Shaping a minibinder against an ester cyclase

A tryptophan on a helix, with a histidine one turn away, was the most distinctive residue of the site we are going to look at. The target was an ester cyclase from Actinomycetes, with this sequence: MSIEVNKEVARRYYEEFVNQRRLDVVDEIIAEDAVDEAAGGQGRDGFRQHATWLWETVEDVRTTITELVAEDDRVVVYWRMDGVHRGNMFGVPGTGRRFVGHSVSHLTFRDGQVVRYRVLPDRLGILQQVTP

The binder began as this 72-residue design: SFTDEDDEELFRRVKPYLSEDAFNILFYNIKASETDEEKAANAEYFKEKFTKKYPGYAKEIAEIFDEFLAKR

Backbone model:
């Protein structure tokens, strides 16, 4: 699969799956044996669990891709989220504060589907906004 | 120290008491914890939240979480 296909799938992850809450997109863009490294590798259900957590934890969440860099079977996504800190996040119960969280995600692809997902959020940047 | 087996035992034992969404939120918070201290703090938070949300099973839920926390 081309780098351009992988970048398009990465865009669908954030814009369709997450922003539009389209759980059906998981079956199209995530490999059945895929690993979400934050959640310990639970296939497609692990990705649904991660998204459900996000939707419940950050009220009115919307993600924005700021940059995509791709090589071979990998895409690195620079993105941010805007929303309200409503649920338990990074060990901190919801504060009701609006924040902007910046993250970098590394996605690995096989045949145009995600097989590995790793996100590195700017935890300190978020925590400084919600617990000033 | 918490092990993966400890996490899976917590999940297996508590899942019958929780809605699907409550379980998903618990699962992700426990698995995404970076340290034993963070994981314990998350477990304490959910113990309190779920015993209040499901008072008819509060004793069973609290016992499950207390046994998990004892693995720390």
């Amino acid at each position: 699969m081309s780098i351009e296909v992988n970048k398009e799938v990465a865009r669908r992850y954030y814009e369709e799956f997450v922003n539009q809450r389209r759980l059906d997109v998981v079956d199209e863009i995530i490999a059945e044996d895929a690993v979400d490294e934050a959640a310990g590798g639970q296939g497609r259900d692990g990705f649904r669990q991660h998204a459900t957590w996000l939707w419940e934890t950050v009220e009115d969440v919307r993600t924005t891709i700021t940059e995509l860099v791709a090589e071979d079977d990998r895409v690195v996504v620079y993105w941010r989220m805007d929303g309200v800190h409503r649920g338990n996040m990074f060990g901190v119960p919801g504060t009701g504060r609006r924040f902007v969280g910046h993250s970098v995600s590394h996605l690995t692809f096989r045949d145009g589907q995600v097989v590995r997902y790793r996100v590195l959020p700017d935890r300190l940047g978020i925590l400084q906004q919600v617990t000033p | 120290s918490f092990t993966d087996e400890d996490d899976e035992e917590l999940f297996r034992r508590v899942k019958p008491y929780l809605s699907e969404d409550a379980f998903n939120i618990l699962f992700y918070n426990i698995k995404a914890s970076e340290t034993d201290e963070e994981k314990a703090a998350n477990a304490e938070y959910f113990k309190e939240k779920f015993t209040k949300k499901y008072p008819g099973y509060a004793k069973e839920i609290a016992e499950i979480f207390d046994e998990f926390l004892a693995k720390r």

Every structure and every effect described here came from computation, and none was confirmed by experiment. A script chose each substitution and applied it to the best design so far, which I will call the parent sequence. At the outset, the prediction could not place the binder on the target with any confidence.

1. We begin with A32S, in the binder's second helix, under which interaction with the target was predicted to be favoured. The binder now had a definite position, with the backbone of S32 hydrogen bonded to the target's R123. Notice that alanine has the same backbone, so this bond alone did not explain why serine helped. Perhaps a small polar side chain sat more comfortably near the arginine. A32S was carried forward.

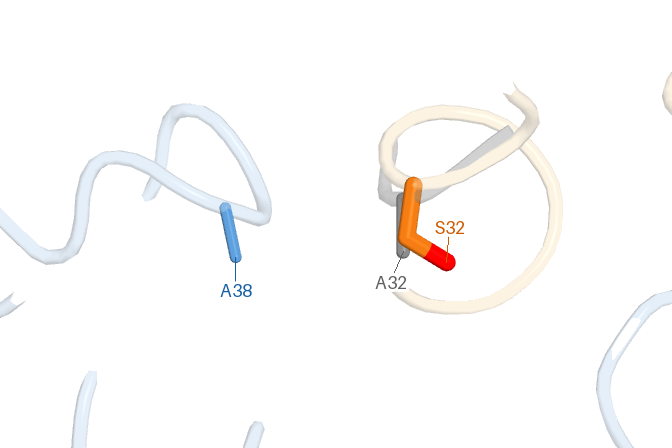
The binder's A32S substitution beside target A38, with the old side chain in gray, the new one in orange and the target in blue. Here and below, any dashes link polar atoms that lie close in one sampled model; the text counts only contacts that most of the models share.

2. The next candidate was Y28W, a turn earlier on the same helix, and its computed effect on affinity was detrimental. The binder's Y28 had rested against the target's A39, H50 and W53 and formed a hydrogen bond with H50. With tryptophan there, no reliable binding position emerged. Tryptophan is also aromatic, but it is broader and has no hydroxyl, so it may have missed both the fit and the bond. Tyrosine stayed.

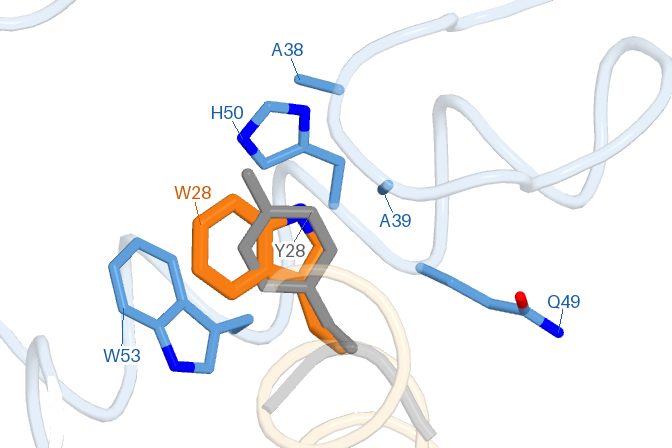
Y28W on the binder, shown with target residues A38, A39, Q49, H50 and W53.

3. In the N42R variant, altered in the binder's third helix, predicted recognition of the target was far poorer. The asparagine had hydrogen bonded to a target loop, at N88 and at the backbone of G91, whereas the arginine variant could not be placed with confidence. A plausible reading is that a long, charged side chain was hard to accommodate so near that loop. The substitution was dropped.

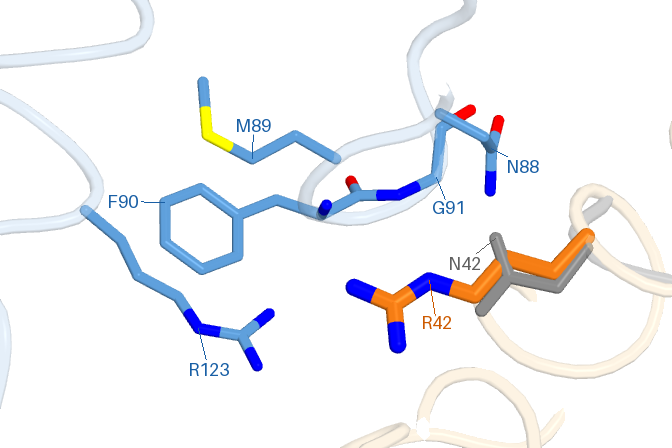
The N42R variant laid onto the earlier design's pose, with target N88, M89, F90, G91 and R123.

4. According to the prediction, the F27M variant bound the target worse than the parent sequence. F27, on the binder's second helix, had only grazed the target's A39 and Q49, yet with methionine the arrangement of the complex became uncertain. Such light contacts did not readily account for the loss, although a rigid ring may have steadied this edge of the interface better than a flexible chain. Phenylalanine was retained.

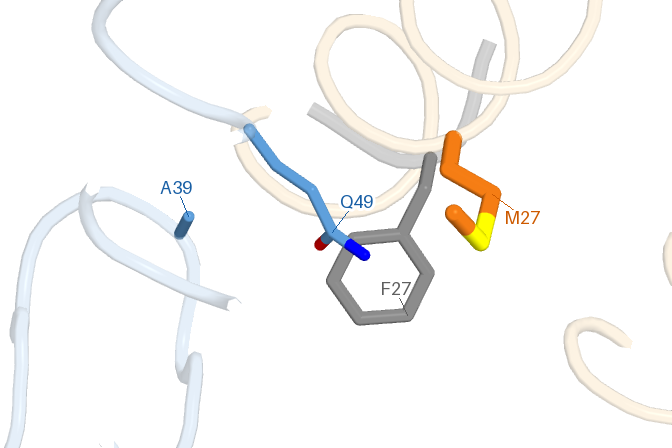
F27M on the binder, next to target A39 and Q49.

5. Checked in silico, Y28L looked like a large downgrade in binding. Where the binder's tyrosine had engaged the target's A39, H50 and W53, leucine left no dependable complex to inspect. Leucine is hydrophobic and comfortable in a helix, but it has neither a flat ring nor a group that could bond to H50. Hydrophobic bulk alone was apparently not enough, and the parent sequence stood.

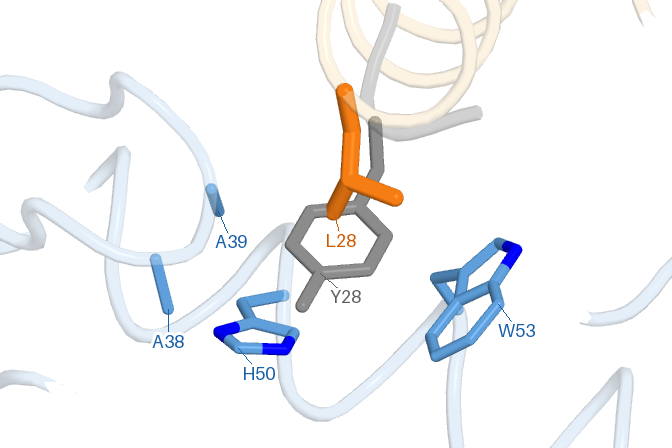
Y28L on the binder, among target A38, A39, H50 and W53.

6. The Y28Q variant was computed to be strongly affinity-lowering. Again the binder had no settled position. Glutamine can form hydrogen bonds, as the tyrosine had with the target's H50, but it offers no aromatic face to lay against that histidine and the neighbouring W53. So polarity alone did not seem to serve either, and this candidate was set aside.

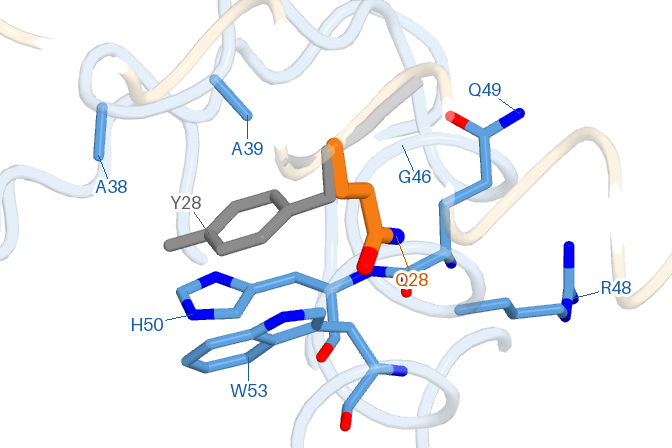
The Y28Q variant laid onto the earlier design's pose, with target residues including A39, Q49, H50 and W53.

7. Under E34Q, in the loop between the binder's second and third helices, the modelled interaction was essentially unaffected. E34 had lain against the target's R123 and formed a salt bridge with it. Glutamine, nearly the same shape but neutral, kept the packing and gave up the salt bridge. This suggested that the charge here contributed less than one might suppose. With no clear gain, the parent sequence kept its glutamate.

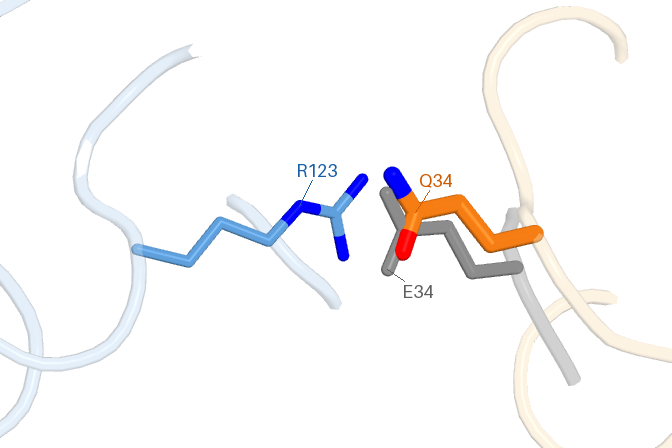
E34Q on the binder, beside target R123.

8. For Y28A, the predicted effect on affinity was severely detrimental. Cutting the binder's tyrosine back to a methyl group removed the ring that had met the target's A39, H50 and W53, along with the hydroxyl, and no trustworthy placement remained. Since alanine is unlikely to clash or to disturb a helix, the simplest inference is that the tyrosine's own contacts were needed. The substitution was discarded.

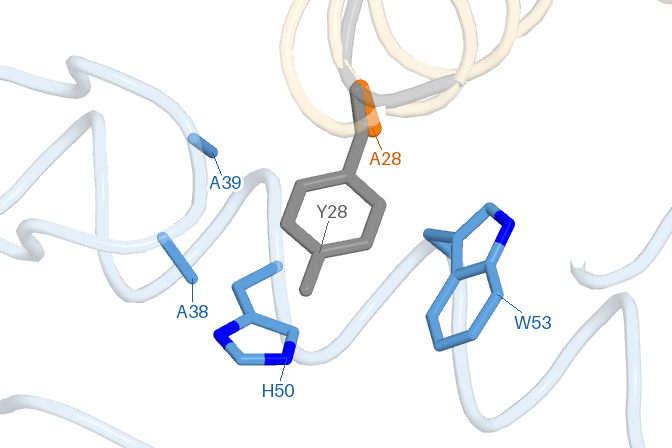
The Y28A variant laid onto the earlier design's pose, with target A38, A39, H50 and W53.

9. In the E34G variant, computed recognition of the target was much poorer. Glycine left no side chain to pack or pair with the target's R123, and the binder's position became doubtful. Compare glutamine, which had also removed the charge but at no evident cost. The damage therefore probably came from lost packing, from extra flexibility in the binder's loop, or from both. E34 remained.

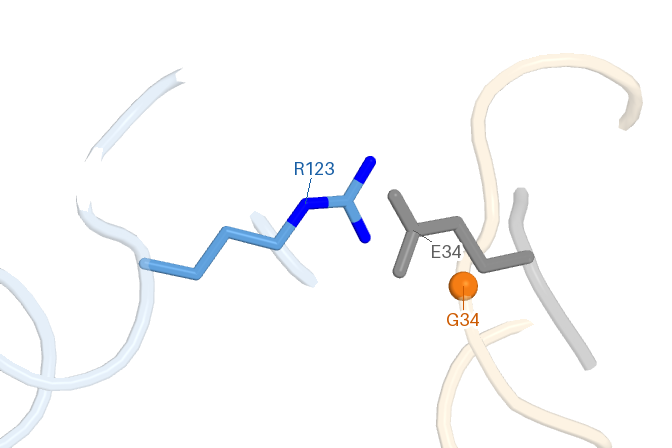
E34G on the binder, shown with target R123.

10. The prediction had the D21L variant binding less well than the parent sequence. D21, near the start of the binder's second helix, had sat against the target's T52, and with leucine no convincing complex was found. Aspartate often stabilises the first turn of a helix and is at ease in water, so leucine may have been a poor exchange at the rim of the site. It was not kept.

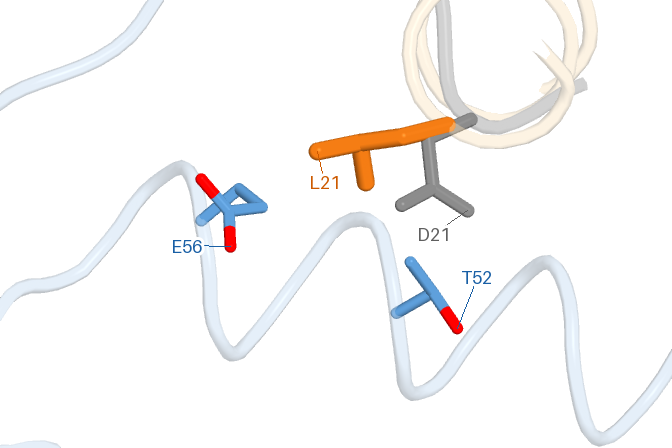
D21L on the binder, near target T52 and E56.

11. Checked in silico, N42L looked like a wash. The binder's asparagine had bonded to the target's N88 and the backbone of G91, while the leucine lay against the target's R123 and L124, with the whole binder in a different orientation. The similar outcome thus belonged to another arrangement, and did not show that leucine suited the original spot by the loop. The parent sequence was unchanged.

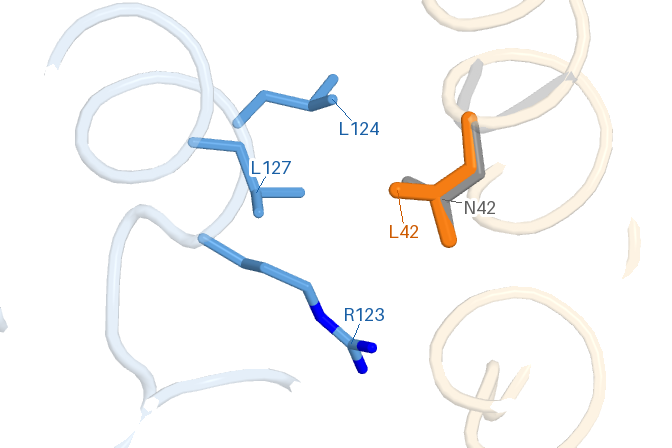
N42L with the old binder laid onto the new pose, beside target R123, L124 and L127.

12. The I25Y variant, altered in the binder's second helix, was computed to be affinity-enhancing. Isoleucine had made contact with the target's W53 and E56. Tyrosine preserved those contacts and added a hydrogen bond to the backbone of the target's N88. Its ring could lie along the target helix while its hydroxyl reached towards the loop, and either feature may have helped. I25Y joined A32S in the parent sequence.

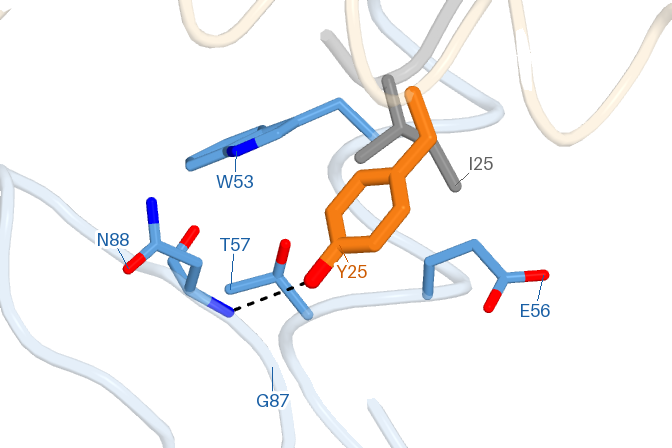
I25Y on the binder, with target W53, E56, T57, G87 and N88.

13. Under N29S, one turn further along that helix, interaction was predicted to be favoured. The asparagine had hydrogen bonded to the target's N88, whereas the serine merely brushed the target's W53. Elsewhere, binder Y28 gained contact with target Q49, and binder A41 with target G91. Hydrogen bonds were lost from binder Y25 to the target's N88 backbone, from the binder's S32 backbone to target R123, and from binder N42 to the target's G91 backbone. So the design improved while shedding hydrogen bonds, possibly because a smaller side chain let the surfaces settle together differently. N29S was carried forward.

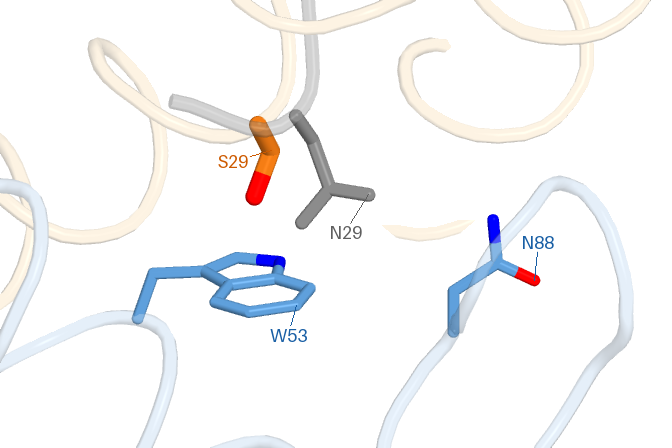
N29S on the binder, with target W53 and N88.

14. For Y25L, the expected effect on affinity was detrimental. Leucine touched the target's W53 and E56 just as tyrosine had, and binder S29 even gained a hydrogen bond to W53, so the contacts did not explain the decline. Remember that the tyrosine's bond to the target's N88 was already absent from this parent sequence. Since tyrosine had outdone both isoleucine and leucine, its broad ring may simply have covered this patch better. Y25 stayed.

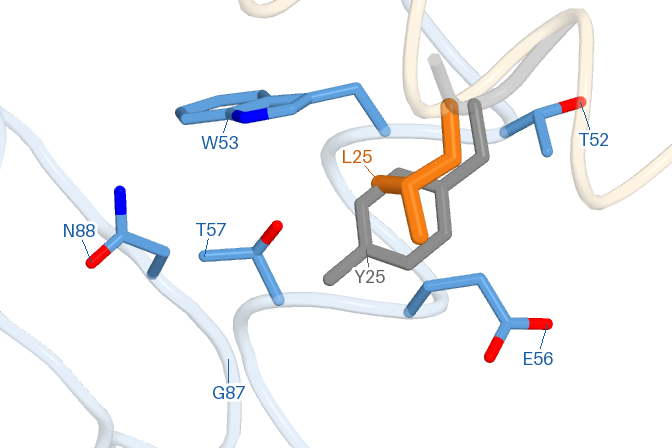
Y25L on the binder, with target residues including W53, E56 and N88.

15. In the S1G variant, predicted recognition of the target was intact, with no real gain or loss. This residue sat at the binder's amino terminus, where neither serine nor glycine made any lasting contact with the target. That presumably explained the indifference, and the parent sequence kept its serine.

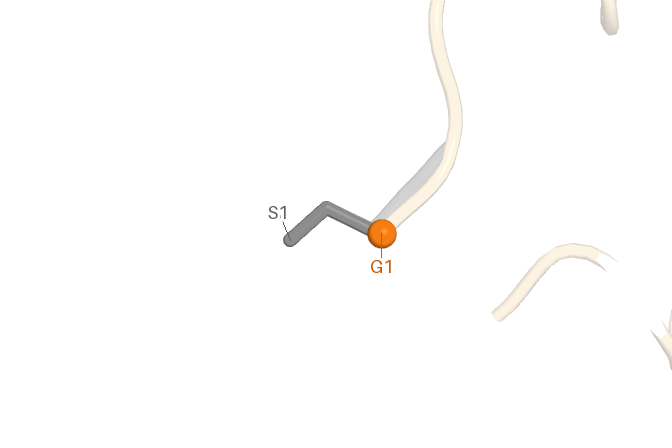
S1G on the binder, with no target residue close enough to be drawn.

16. According to the prediction, the K31R variant bound better than the parent sequence. The lysine, late in the binder's second helix, had leaned on the target's A39. Arginine did the same and also hydrogen bonded to the backbone of A39, while binder N24 lost its hydrogen bond to target Q49. Arginine's guanidinium group is a good donor to the exposed carbonyls of a loop, and that gain may have outweighed the loss. K31R was adopted.

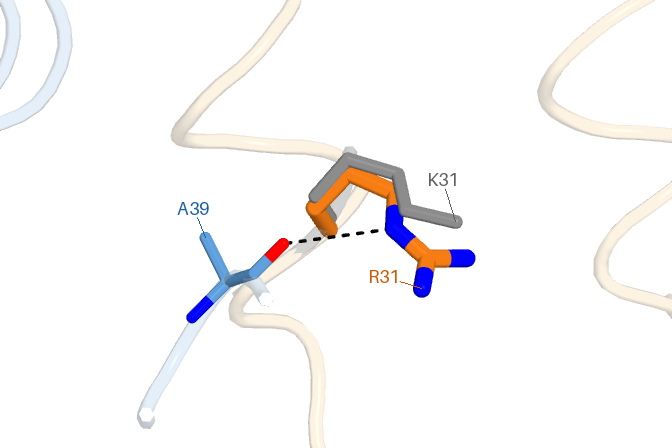
K31R on the binder, beside target A39.

17. Checked in silico, N42S looked like an upgrade in binding. Serine kept the hydrogen bond that asparagine had made to the target's N88. In addition, binder S29 gained a hydrogen bond to target W53, and binder Y45 came against target P93. The shorter side chain may have let the third helix approach the loop more closely. That would fit the earlier results, in which arginine fared badly and leucine came with a shifted binder, though those arose in a different parent sequence. N42S was kept.

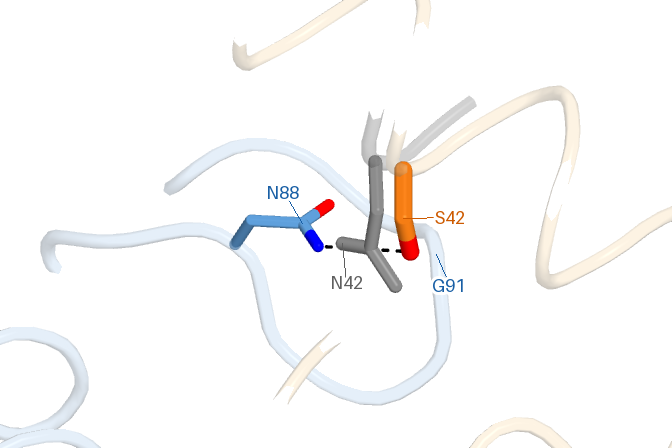
N42S on the binder, with target N88 and G91.

18. The Y28D variant was computed to be sharply affinity-lowering. By now the binder's tyrosine lay against the target's A39, Q49, H50 and W53, still bonded to H50, and with aspartate the binder could no longer be reliably positioned. A short, charged side chain probably could not fill that space and would be costly to bury. The gains made elsewhere had not made the tyrosine dispensable, and it stayed.

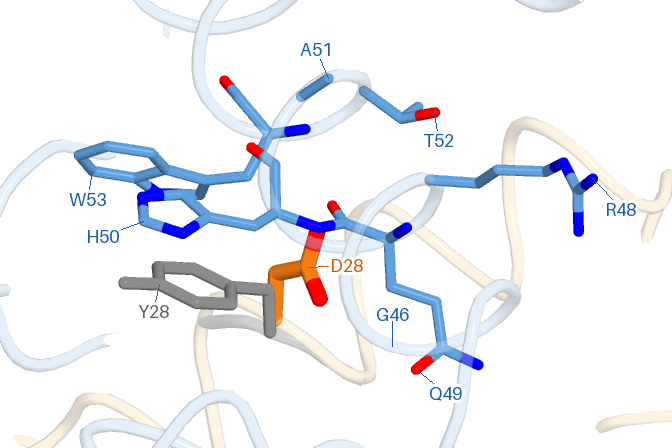
The Y28D variant laid onto the earlier design's pose, with target residues including Q49, H50 and W53.

The best design overall was therefore candidate 17, carrying I25Y+N29S+K31R+A32S+N42S. It was predicted to bind far better than the starting design, with a confidently modelled interface, and this was its sequence: SFTDEDDEELFRRVKPYLSEDAFNYLFYSIRSSETDEEKAASAEYFKEKFTKKYPGYAKEIAEIFDEFLAKR

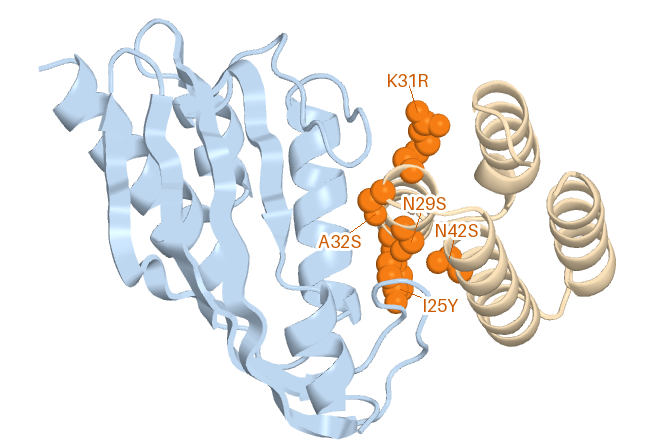
The whole final complex, with the target in pale blue, the binder in pale orange and the side chains that differ from the start as orange spheres.

So what did this target want from a binder? Above all, the predictions favoured a tyrosine at binder position 28, nestled among the target's A39, Q49, H50 and W53 and hydrogen bonded to H50. They favoured another tyrosine at position 25, against the target's W53 and E56, and in the final design it again reached the backbone of target N88. On the same binder helix, they preferred phenylalanine to methionine at 27, beside target Q49, and arginine to lysine at 31, beside target A39.

Around those large residues, the predictions favoured small polar ones: serine at binder position 29, bonded to target W53, at 32, next to target A38 and R123, and at 42, bonded to target N88. Binder position 34 called for a side chain able to lie against the target's R123, with glutamate and glutamine about equal. The binder's N24, E38, A41 and Y45 completed the interface, with E38 forming a salt bridge to R123, but these positions were never varied.

The things to avoid, on these predictions, were glycine at binder position 34, arginine at 42, leucine at 21 or 25, and above all the loss of Y28, for which no replacement tried, whether aromatic, aliphatic, polar or charged, could stand in.